# Nanobody edits at a helical surface of Alba

The site on Alba, an archaeal DNA/RNA-binding protein, poses a mixed chemical problem. Its helices expose nonpolar side chains beside lysine, arginine and asparagine, so a binder that displaces water from this surface must also accommodate its polar groups.

Target sequence: MAEVVESKEDENKKSGLQTIYVGTKPLIRYVMAAIALYLNERPNKLKIAARGRAISRAVDVAEVLRTLYLKGILDVEDVKIHTDRIEDKKSPGKTDRVSSMEILLRKKEEVLQRKQS

Starting nanobody, numbered sequentially along the chain: EVQLVESGGGLVQPGGSLRLSCAASGVTSSDNLMGWFRQAPGKGREFVATHLILDGNDRTNYADSVKGRFTISRDNAGNSVYLQMNSLRAEDTAVYYCLFFGIIDYRRLLLALYWGQGTQVTVSS

The predicted pose of the binder on its target:
């Protein structure tokens, strides 16, 4: 009954999910961004996404969050891997396959967040 | 080491305004989160507003209870955060705490979360 009144626009899945795209910046920059987004927007889920060589850094980001800075708050819910095709602008008509990964972190039962008032 | 100095609290009548300031010293990184939380007597610490700077972009967020009445901002250097509080209500009565979160040492990979000591805001006739 209340689900219809609380439209998806009001508590949409996008406001409950934030994505960090890991690239070439230092590891700590992505860790800081993840914690800052958590503090700023309080998402239910946090996704760490990366392609190619950045995948190792994305795993590092997820593990540092899970085991250090957000220990007891977030846990790994899912890991998905894909193959993407990326067009090489320097070599017209040629595409490269690149691995990609998405690591989904979900809030553990967040009693503190729901009951702090 | 980051130090936070809060000011601007006080006693005000309902409908009035106050402007809180928080100056951060010892900040060397432009990427950081600053903001305000509050704690009313007998209650837990409650989110009020935050201002996040990442890669030259800023994002703000407000608790639903203060949207449209409170405005968070930064000075040009990004070392101070302000909270303009308008149309104040009795339920806004609380100790307001400044928050800083950011990288304090890139080489040593050190992150830090700092809280100010708080400034009292009392809305009462």
């Amino acid at each position: 009954m209340a689900e219809v009144v609380e439209s998806k626009e009001d508590e949409n899945k996008k406001s409950g999910l934030q994505t960090i795209y890991v690239g070439t910046k230092p590891l700590i920059r992505y860790v800081m961004a993840a914690i800052a987004l958590y503090l700023n927007e309080r998402p239910n889920k946090l996704k760490i996404a990366a392609r190619g060589r950045a995948i190792s850094r994305a795993v590092d980001v997820a593990e540092v969050l899970r085991t250090l800075y957000l220990k007891g708050i977030l846990d790994v819910e899912d890991v998905k891997i894909h193959t993407d095709r990326i067009e090489d602008k320097k070599s017209p008509g040629k595409t490269d396959r690149v691995s990609s990964m998405e690591i989904l972190l979900r809030k553990k039962e967040e009693v503190l967040q729901r009951k702090q008032s | 080491e980051v130090q936070l100095v809060e000011s601007g609290g006080g006693l005000v009548q309902p409908g009035g305004s106050l402007r809180l300031s928080c100056a951060a010293s010892g900040v060397t990184s432009s990427d950081n989160l600053m903001g305000w939380f509050r704690q009313a007597p007998g209650k837990g610490r409650e989110f009020v507003a935050t201002h996040l700077i990442l890669d030259g972009n800023d994002r703000t967020n407000y608790a639903d209870s203060v949207k449209g009445r409170f405005t968070i901002s930064r000075d040009n250097a990004g070392n101070s955060v302000y909270l303009q509080m308008n149309s104040l209500r009795a339920e806004d009565t609380a100790v307001y705490y400044c928050l800083f979160f950011g990288i304090i040492d890139y080489r040593r990979l050190l992150l830090a979360l700092y809280w100010g000591q708080g400034t009292q805001v009392t809305v009462s006739s």

All structures and binding outcomes here are computed predictions, not assay measurements. Each mutant is made from, and compared with, the best design so far, called the reference. Residues belong to the binder unless marked as the target's.

## 1. Positions 33, 103 and 113

Glycine in place of Leu33, with serine in place of both Ile103 and Leu113, is expected to weaken the complex. In the reference, Leu33 rests on target Ala36, Leu39 and Asn40, Ile103 covers target Ile28, Arg29 and Met32, and Leu113 grazes target Leu39. The mutant cannot be placed reliably, plausibly because it gives up so much nonpolar surface.

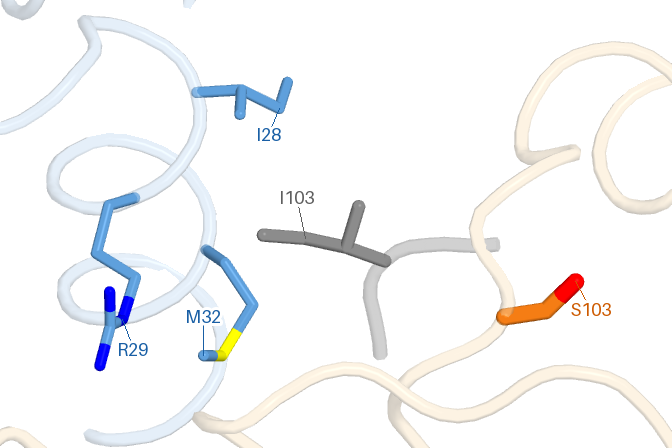
Serine in place of Ile103, overlaid on the reference pose near target Ile28, Arg29 and Met32, with the old side chain gray, the new orange and the target blue. In every panel, a dashed line is a polar contact in that particular model; the text goes by what most predictions agree on, which may be fewer bonds.

## 2. Positions 33, 109 and 111

Tryptophan in place of Leu33, methionine in place of Leu109 and glutamate in place of Leu111 are together likely to be very detrimental to binding. Leu109 and Leu111 normally meet target Ile28, and Leu111 also reaches target Met32 and Tyr69. No dependable pose emerges, and either buried charge at 111 or crowding at 33 could be responsible.

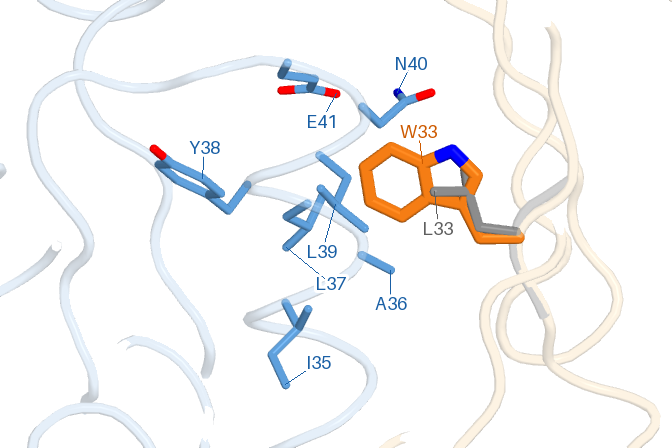
Tryptophan in place of Leu33, overlaid on the reference pose near target Ala36, Leu39 and Asn40.

## 3. Position 101

Aspartate in place of Phe101 is predicted to weaken binding greatly. This CDR3 ring lies across target Met32, Ile35, Ala36 and Leu39, and without it the binder's placement is uncertain. A carboxylate here would presumably shed water without gaining a polar partner.

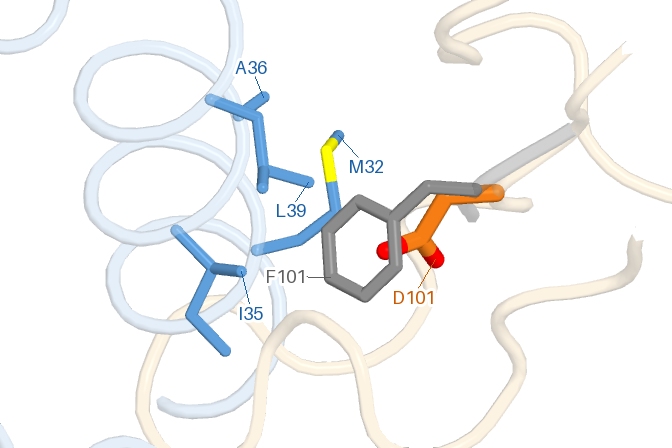
Aspartate in place of Phe101, overlaid on the reference pose near target Met32, Ile35, Ala36 and Leu39.

## 4. Positions 54, 106 and 111

Aspartate in place of both Leu54 and Tyr106, with isoleucine in place of Leu111, is predicted to reduce affinity sharply. Leu54 normally covers target Met32 and Ala33, while Tyr106 brushes target Ile28 and Arg29. Charge beside nonpolar surface or altered branching at 111 may be costly, but there is no reliable pose to inspect.

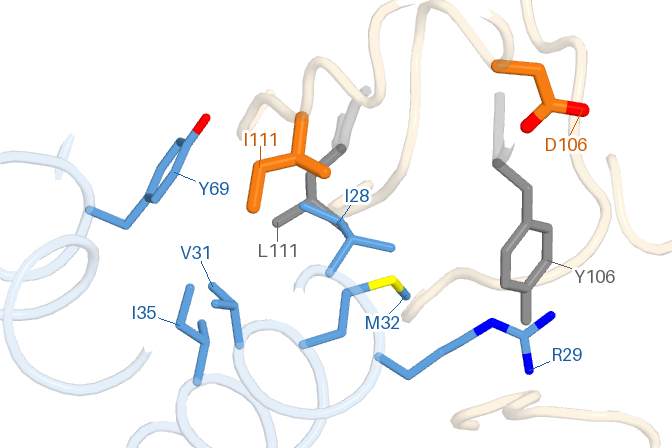
Isoleucine in place of Leu111 and aspartate in place of Tyr106, near target Ile28, Arg29, Met32 and Tyr69.

## 5. Positions 33 and 52

With methionine in place of Leu33 and glutamine in place of Leu52, predicted binding improves. Met33 keeps target Ala36 and Leu39 but leaves target Asn40. Gln52 trades packing on target Ala36 and Leu37 for glancing contacts.

The pose shifts: Asp55 settles against target Lys25, Leu109 reaches target Leu27, and Leu111 forms a backbone hydrogen bond with target Tyr69. The benefit may therefore arise away from the edited positions. This mutant becomes the reference.

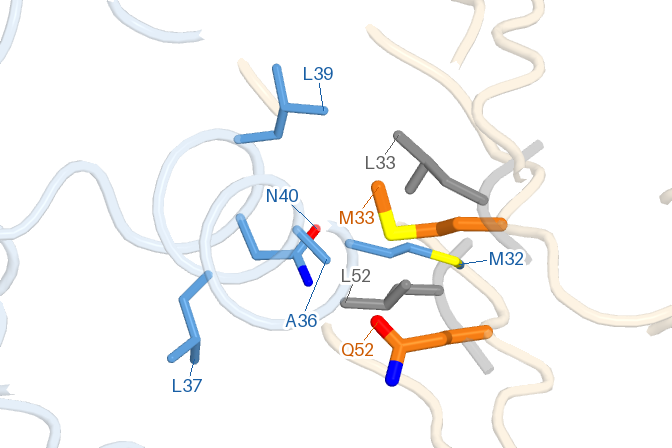
Methionine in place of Leu33 and glutamine in place of Leu52, near target Ala36, Leu37 and Leu39.

## 6. Positions 54 and 110

Glycine in place of Leu54 and isoleucine in place of Leu110 are expected to weaken the complex. Leu54 contacts target Arg29, Met32 and Ala33, whereas glycine only skims the arginine. Position 110 stays marginal, and the shifted binder loses contacts from Asn61 and Tyr106. Lost packing or a more flexible CDR2 could explain the decline.

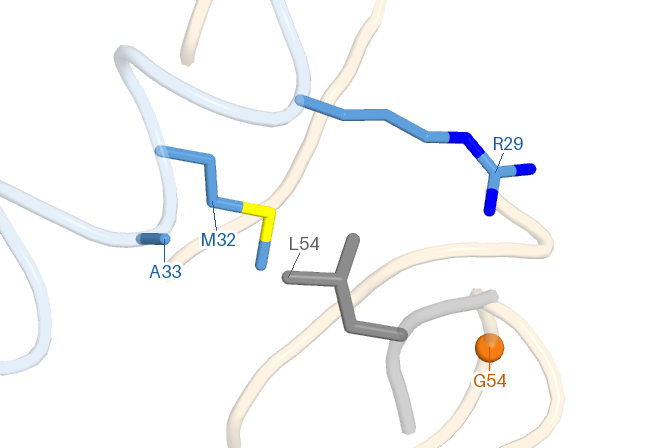
Glycine in place of Leu54, near target Arg29, Met32 and Ala33.

## 7. Positions 101 and 113

Methionine in place of Phe101 and asparagine in place of Leu113 are likely neutral for binding. Met101 keeps target Met32, Ile35 and Ala36 but loses target Leu39, and Asn113 picks up target Ala2. An aromatic ring thus seems dispensable at 101. Neither edit is kept.

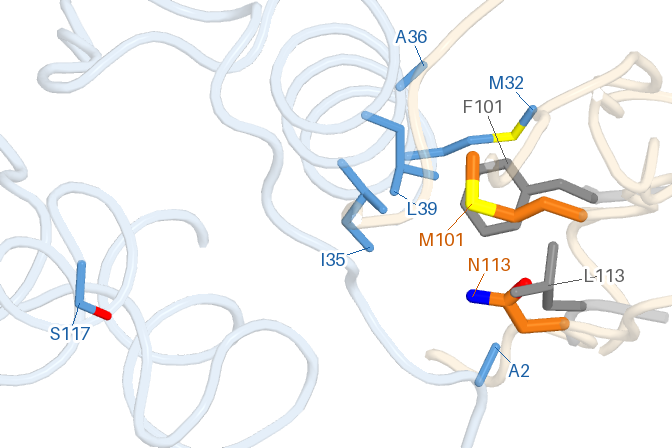
Methionine in place of Phe101 and asparagine in place of Leu113, with target Ala2, Met32, Ile35 and Leu39.

## 8. Position 33

Glutamine in place of Met33 is predicted to leave binding about the same. Packing on target Ala36 and Leu39 gives way to a hydrogen bond with target Asn40, which Asn61 releases as the pose shifts. Gains and losses appear to balance, and the reference stands.

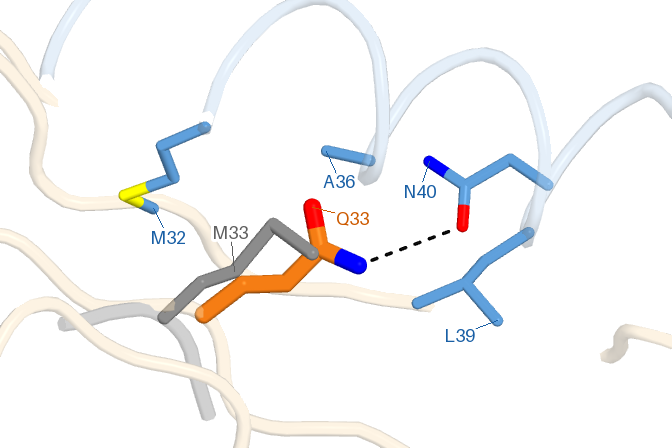
Glutamine in place of Met33, near target Ala36, Leu39 and Asn40.

## 9. Positions 32, 33 and 55

Glycine in place of Asn32, leucine in place of Met33 and tyrosine in place of Asp55 are predicted to reduce affinity severely. Asp55 forms salt bridges with target Lys25 and Arg29, which tyrosine cannot reproduce. The mutant has no trustworthy pose, but lost charge is the leading suspect, since Asn32 hardly meets the target and the starting design accommodates Leu33.

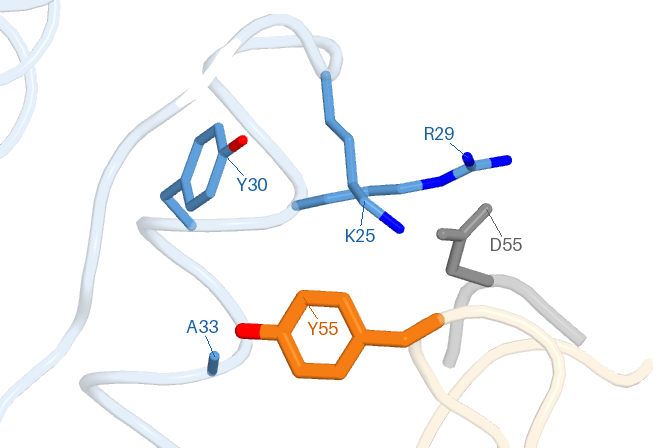
Tyrosine in place of Asp55, overlaid on the reference pose near target Lys25 and Arg29.

## 10. Positions 31, 103 and 106

With alanine in place of Asp31, tyrosine in place of Ile103 and histidine in place of Tyr106, predicted binding deteriorates greatly. All three original residues contact target Arg29, Asp31 through a salt bridge. The mutant's placement is unresolved, perhaps reflecting lost charge pairing or excess bulk at 103.

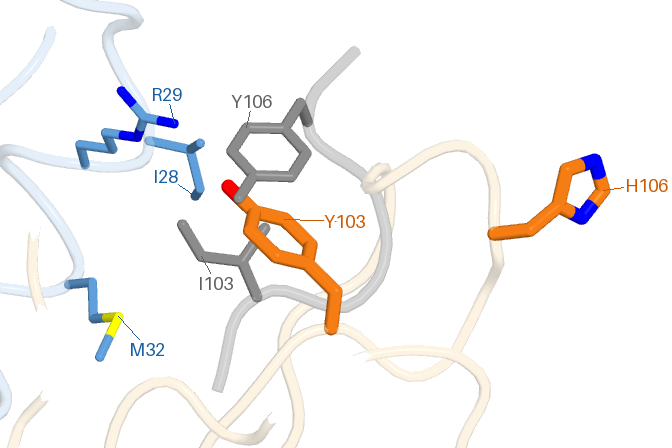
Tyrosine in place of Ile103 and histidine in place of Tyr106, overlaid on the reference pose near target Ile28, Arg29 and Met32.

## 11. Position 31

Tyrosine in place of Asp31 is expected to weaken the complex greatly. The salt bridge to target Arg29 disappears, and the ring merely grazes target Met32. Leu54 also loses target Ala33, and Tyr106 loses target Arg29. This single edit suggests that the CDR1 carboxylate helps hold neighbouring loops against the helix.

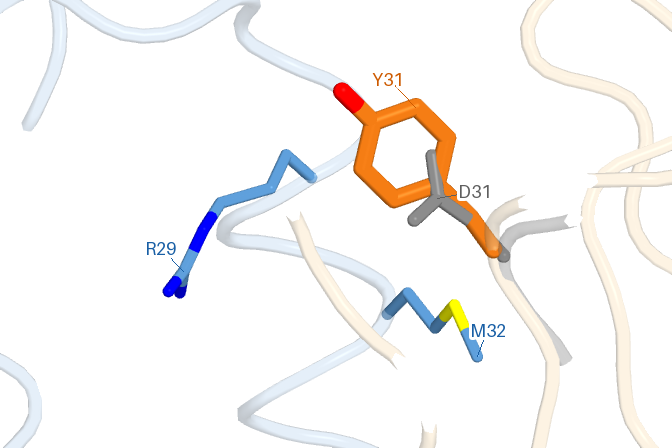
Tyrosine in place of Asp31, near target Arg29 and Met32.

## 12. Positions 33, 52 and 58

Glutamine in place of Met33, leucine in place of Gln52 and glycine in place of Asp58 are likely detrimental to binding. Gln33 hydrogen-bonds to target Asn40, Leu52 regains target Ala36 and Leu37, and position 58 makes no lasting contact. However, the pose shifts, separating Leu54 from target Met32 and Tyr106 from target Arg29. Since Gln33 alone is neutral, the cost probably lies in the other edits or the combination.

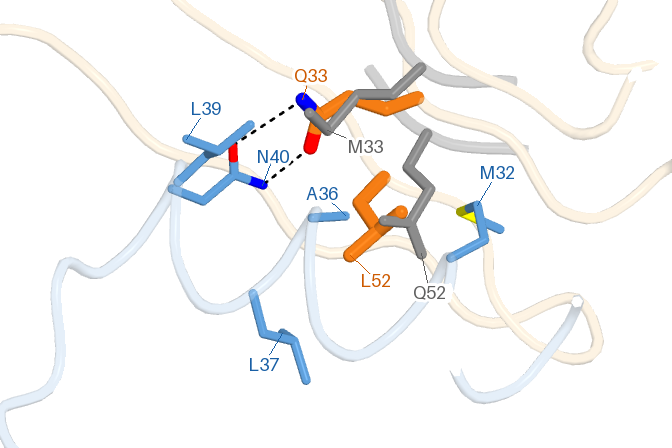
Glutamine in place of Met33 and leucine in place of Gln52, near target Ala36, Leu37 and Asn40.

## 13. Position 101

Leucine in place of Phe101 is predicted to strengthen binding. Leucine retains target Met32, Ile35 and Ala36 and releases target Leu39, while a shift brings Tyr106 onto target Pro26. The Met101 mutant makes similar contacts without a gain, so leucine's compact, branched shape may simply fit better. This mutant becomes the reference.

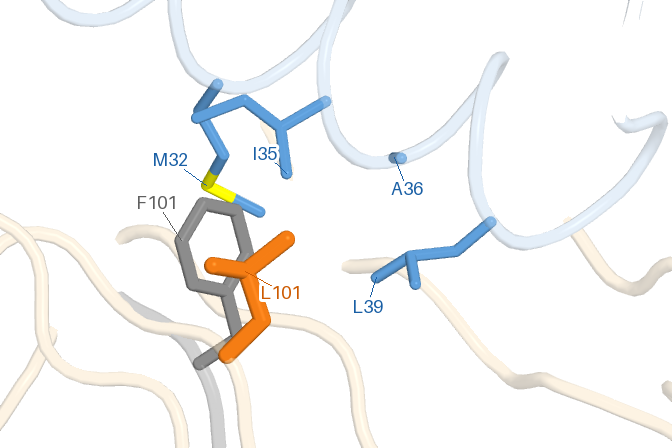
Leucine in place of Phe101, near target Met32, Ile35, Ala36 and Leu39.

## 14. Positions 55 and 113

Glutamate in place of Asp55 and isoleucine in place of Leu113 are predicted to preserve affinity. Glutamate keeps the salt bridges to target Lys25 and Arg29, suggesting that charge matters more than length. Position 113 remains peripheral, and Leu54 loses target Met32 and Ala33 without evident penalty. The reference is unchanged.

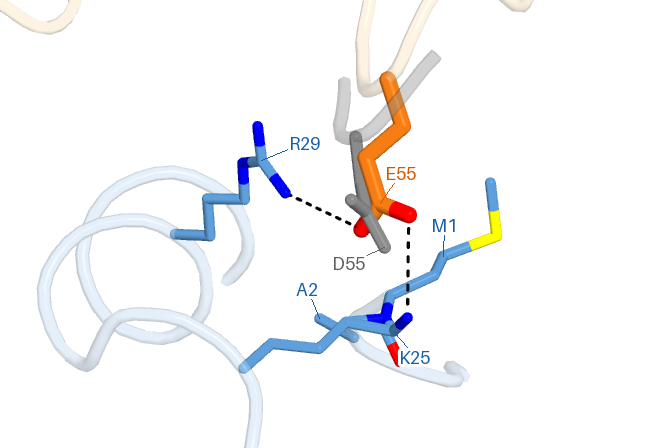
Glutamate in place of Asp55, near target Lys25 and Arg29.

## 15. Positions 33, 52 and 108

With histidine in place of Met33, methionine in place of Gln52 and leucine in place of Arg108, modelled binding improves. His33 gives up target Leu39 but combines packing on target Ala36 with a hydrogen bond to target Asn40. Met52 rests on target Met32, which glutamine only brushes, while position 108 has no stable contact either way.

Elsewhere, Asp31 gains target Met32, Leu99 gains target Leu39, and Leu54 loses target Ala33. No edit can be credited alone, and all three enter the reference.

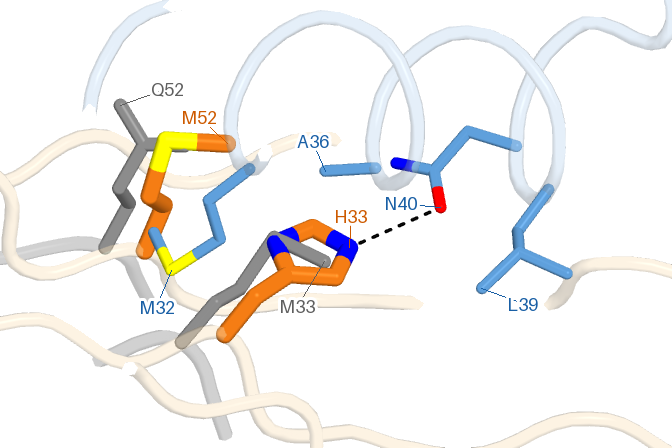
Histidine in place of Met33 and methionine in place of Gln52, near target Met32, Ala36 and Asn40.

## 16. Position 50

Methionine in place of Thr50 is expected to weaken the complex severely. Threonine's hydrogen bond to target Asn40 is lost, and His33 loses both its own bond to that residue and its packing on target Ala36. A longer side chain without a hydroxyl apparently disrupts this small polar network.

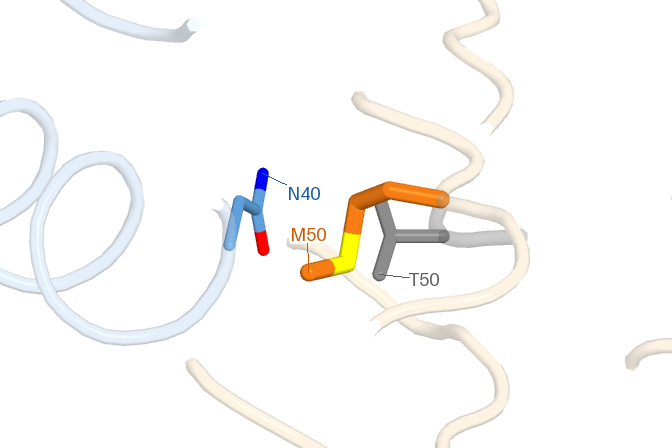
Methionine in place of Thr50, near target Asn40.

## 17. Positions 32, 106 and 110

Aspartate in place of Asn32, threonine in place of Tyr106 and lysine in place of Leu110 are likely detrimental to binding. In a shifted pose, Thr106 keeps target Pro26 and Ile28 but misses target Arg29. Positions 32 and 110 remain marginal, so the lost ring may matter, although the new charges could also contribute.

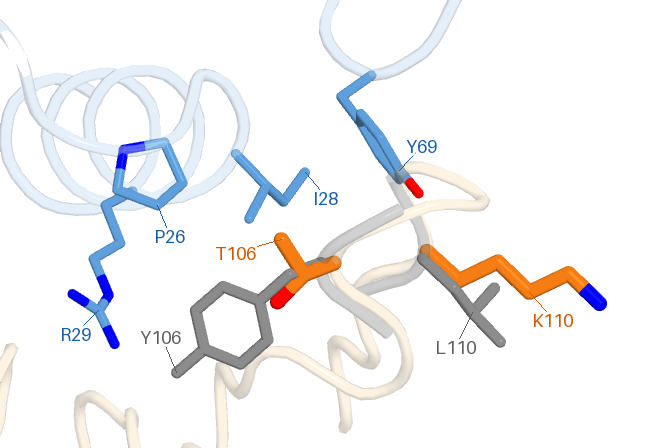
Threonine in place of Tyr106 and lysine in place of Leu110, near target Pro26, Ile28, Arg29 and Tyr69.

## The final design and the target's preferences

Mutant 15 is the best design overall and is predicted to bind far better than the start. It carries His33, Met52, Leu101 and Leu108, and its interface is modelled with confidence.

Final sequence: EVQLVESGGGLVQPGGSLRLSCAASGVTSSDNHMGWFRQAPGKGREFVATHMILDGNDRTNYADSVKGRFTISRDNAGNSVYLQMNSLRAEDTAVYYCLFLGIIDYRLLLLALYWGQGTQVTVSS

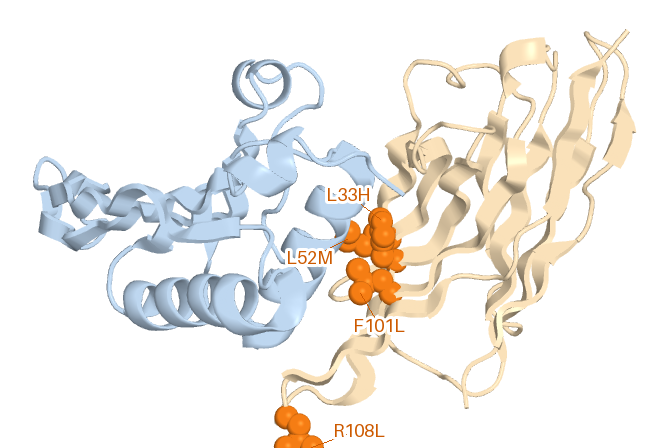
The final complex, with the target pale blue, the binder pale orange and side chains that differ from the start as orange spheres.

The predictions favor a nonpolar core flanked by polar anchors. Leucine suits position 101, against target Met32, Ile35 and Ala36. Met52, Leu54, Ile103, Tyr106, Leu109 and Leu111 extend the packing around target Ile28, Arg29 and Met32, though these positions are tested only in combined edits.

On one flank, the predictions favor acidic residues at 31 and 55, both pairing with target Arg29 and the latter also with target Lys25. On the other, they favor hydrogen bonds to target Asn40 from Thr50 and, less certainly, His33. They disfavor charge in the core, stripping back its packing side chains, tyrosine in place of either acidic anchor, and a long nonpolar residue at 50.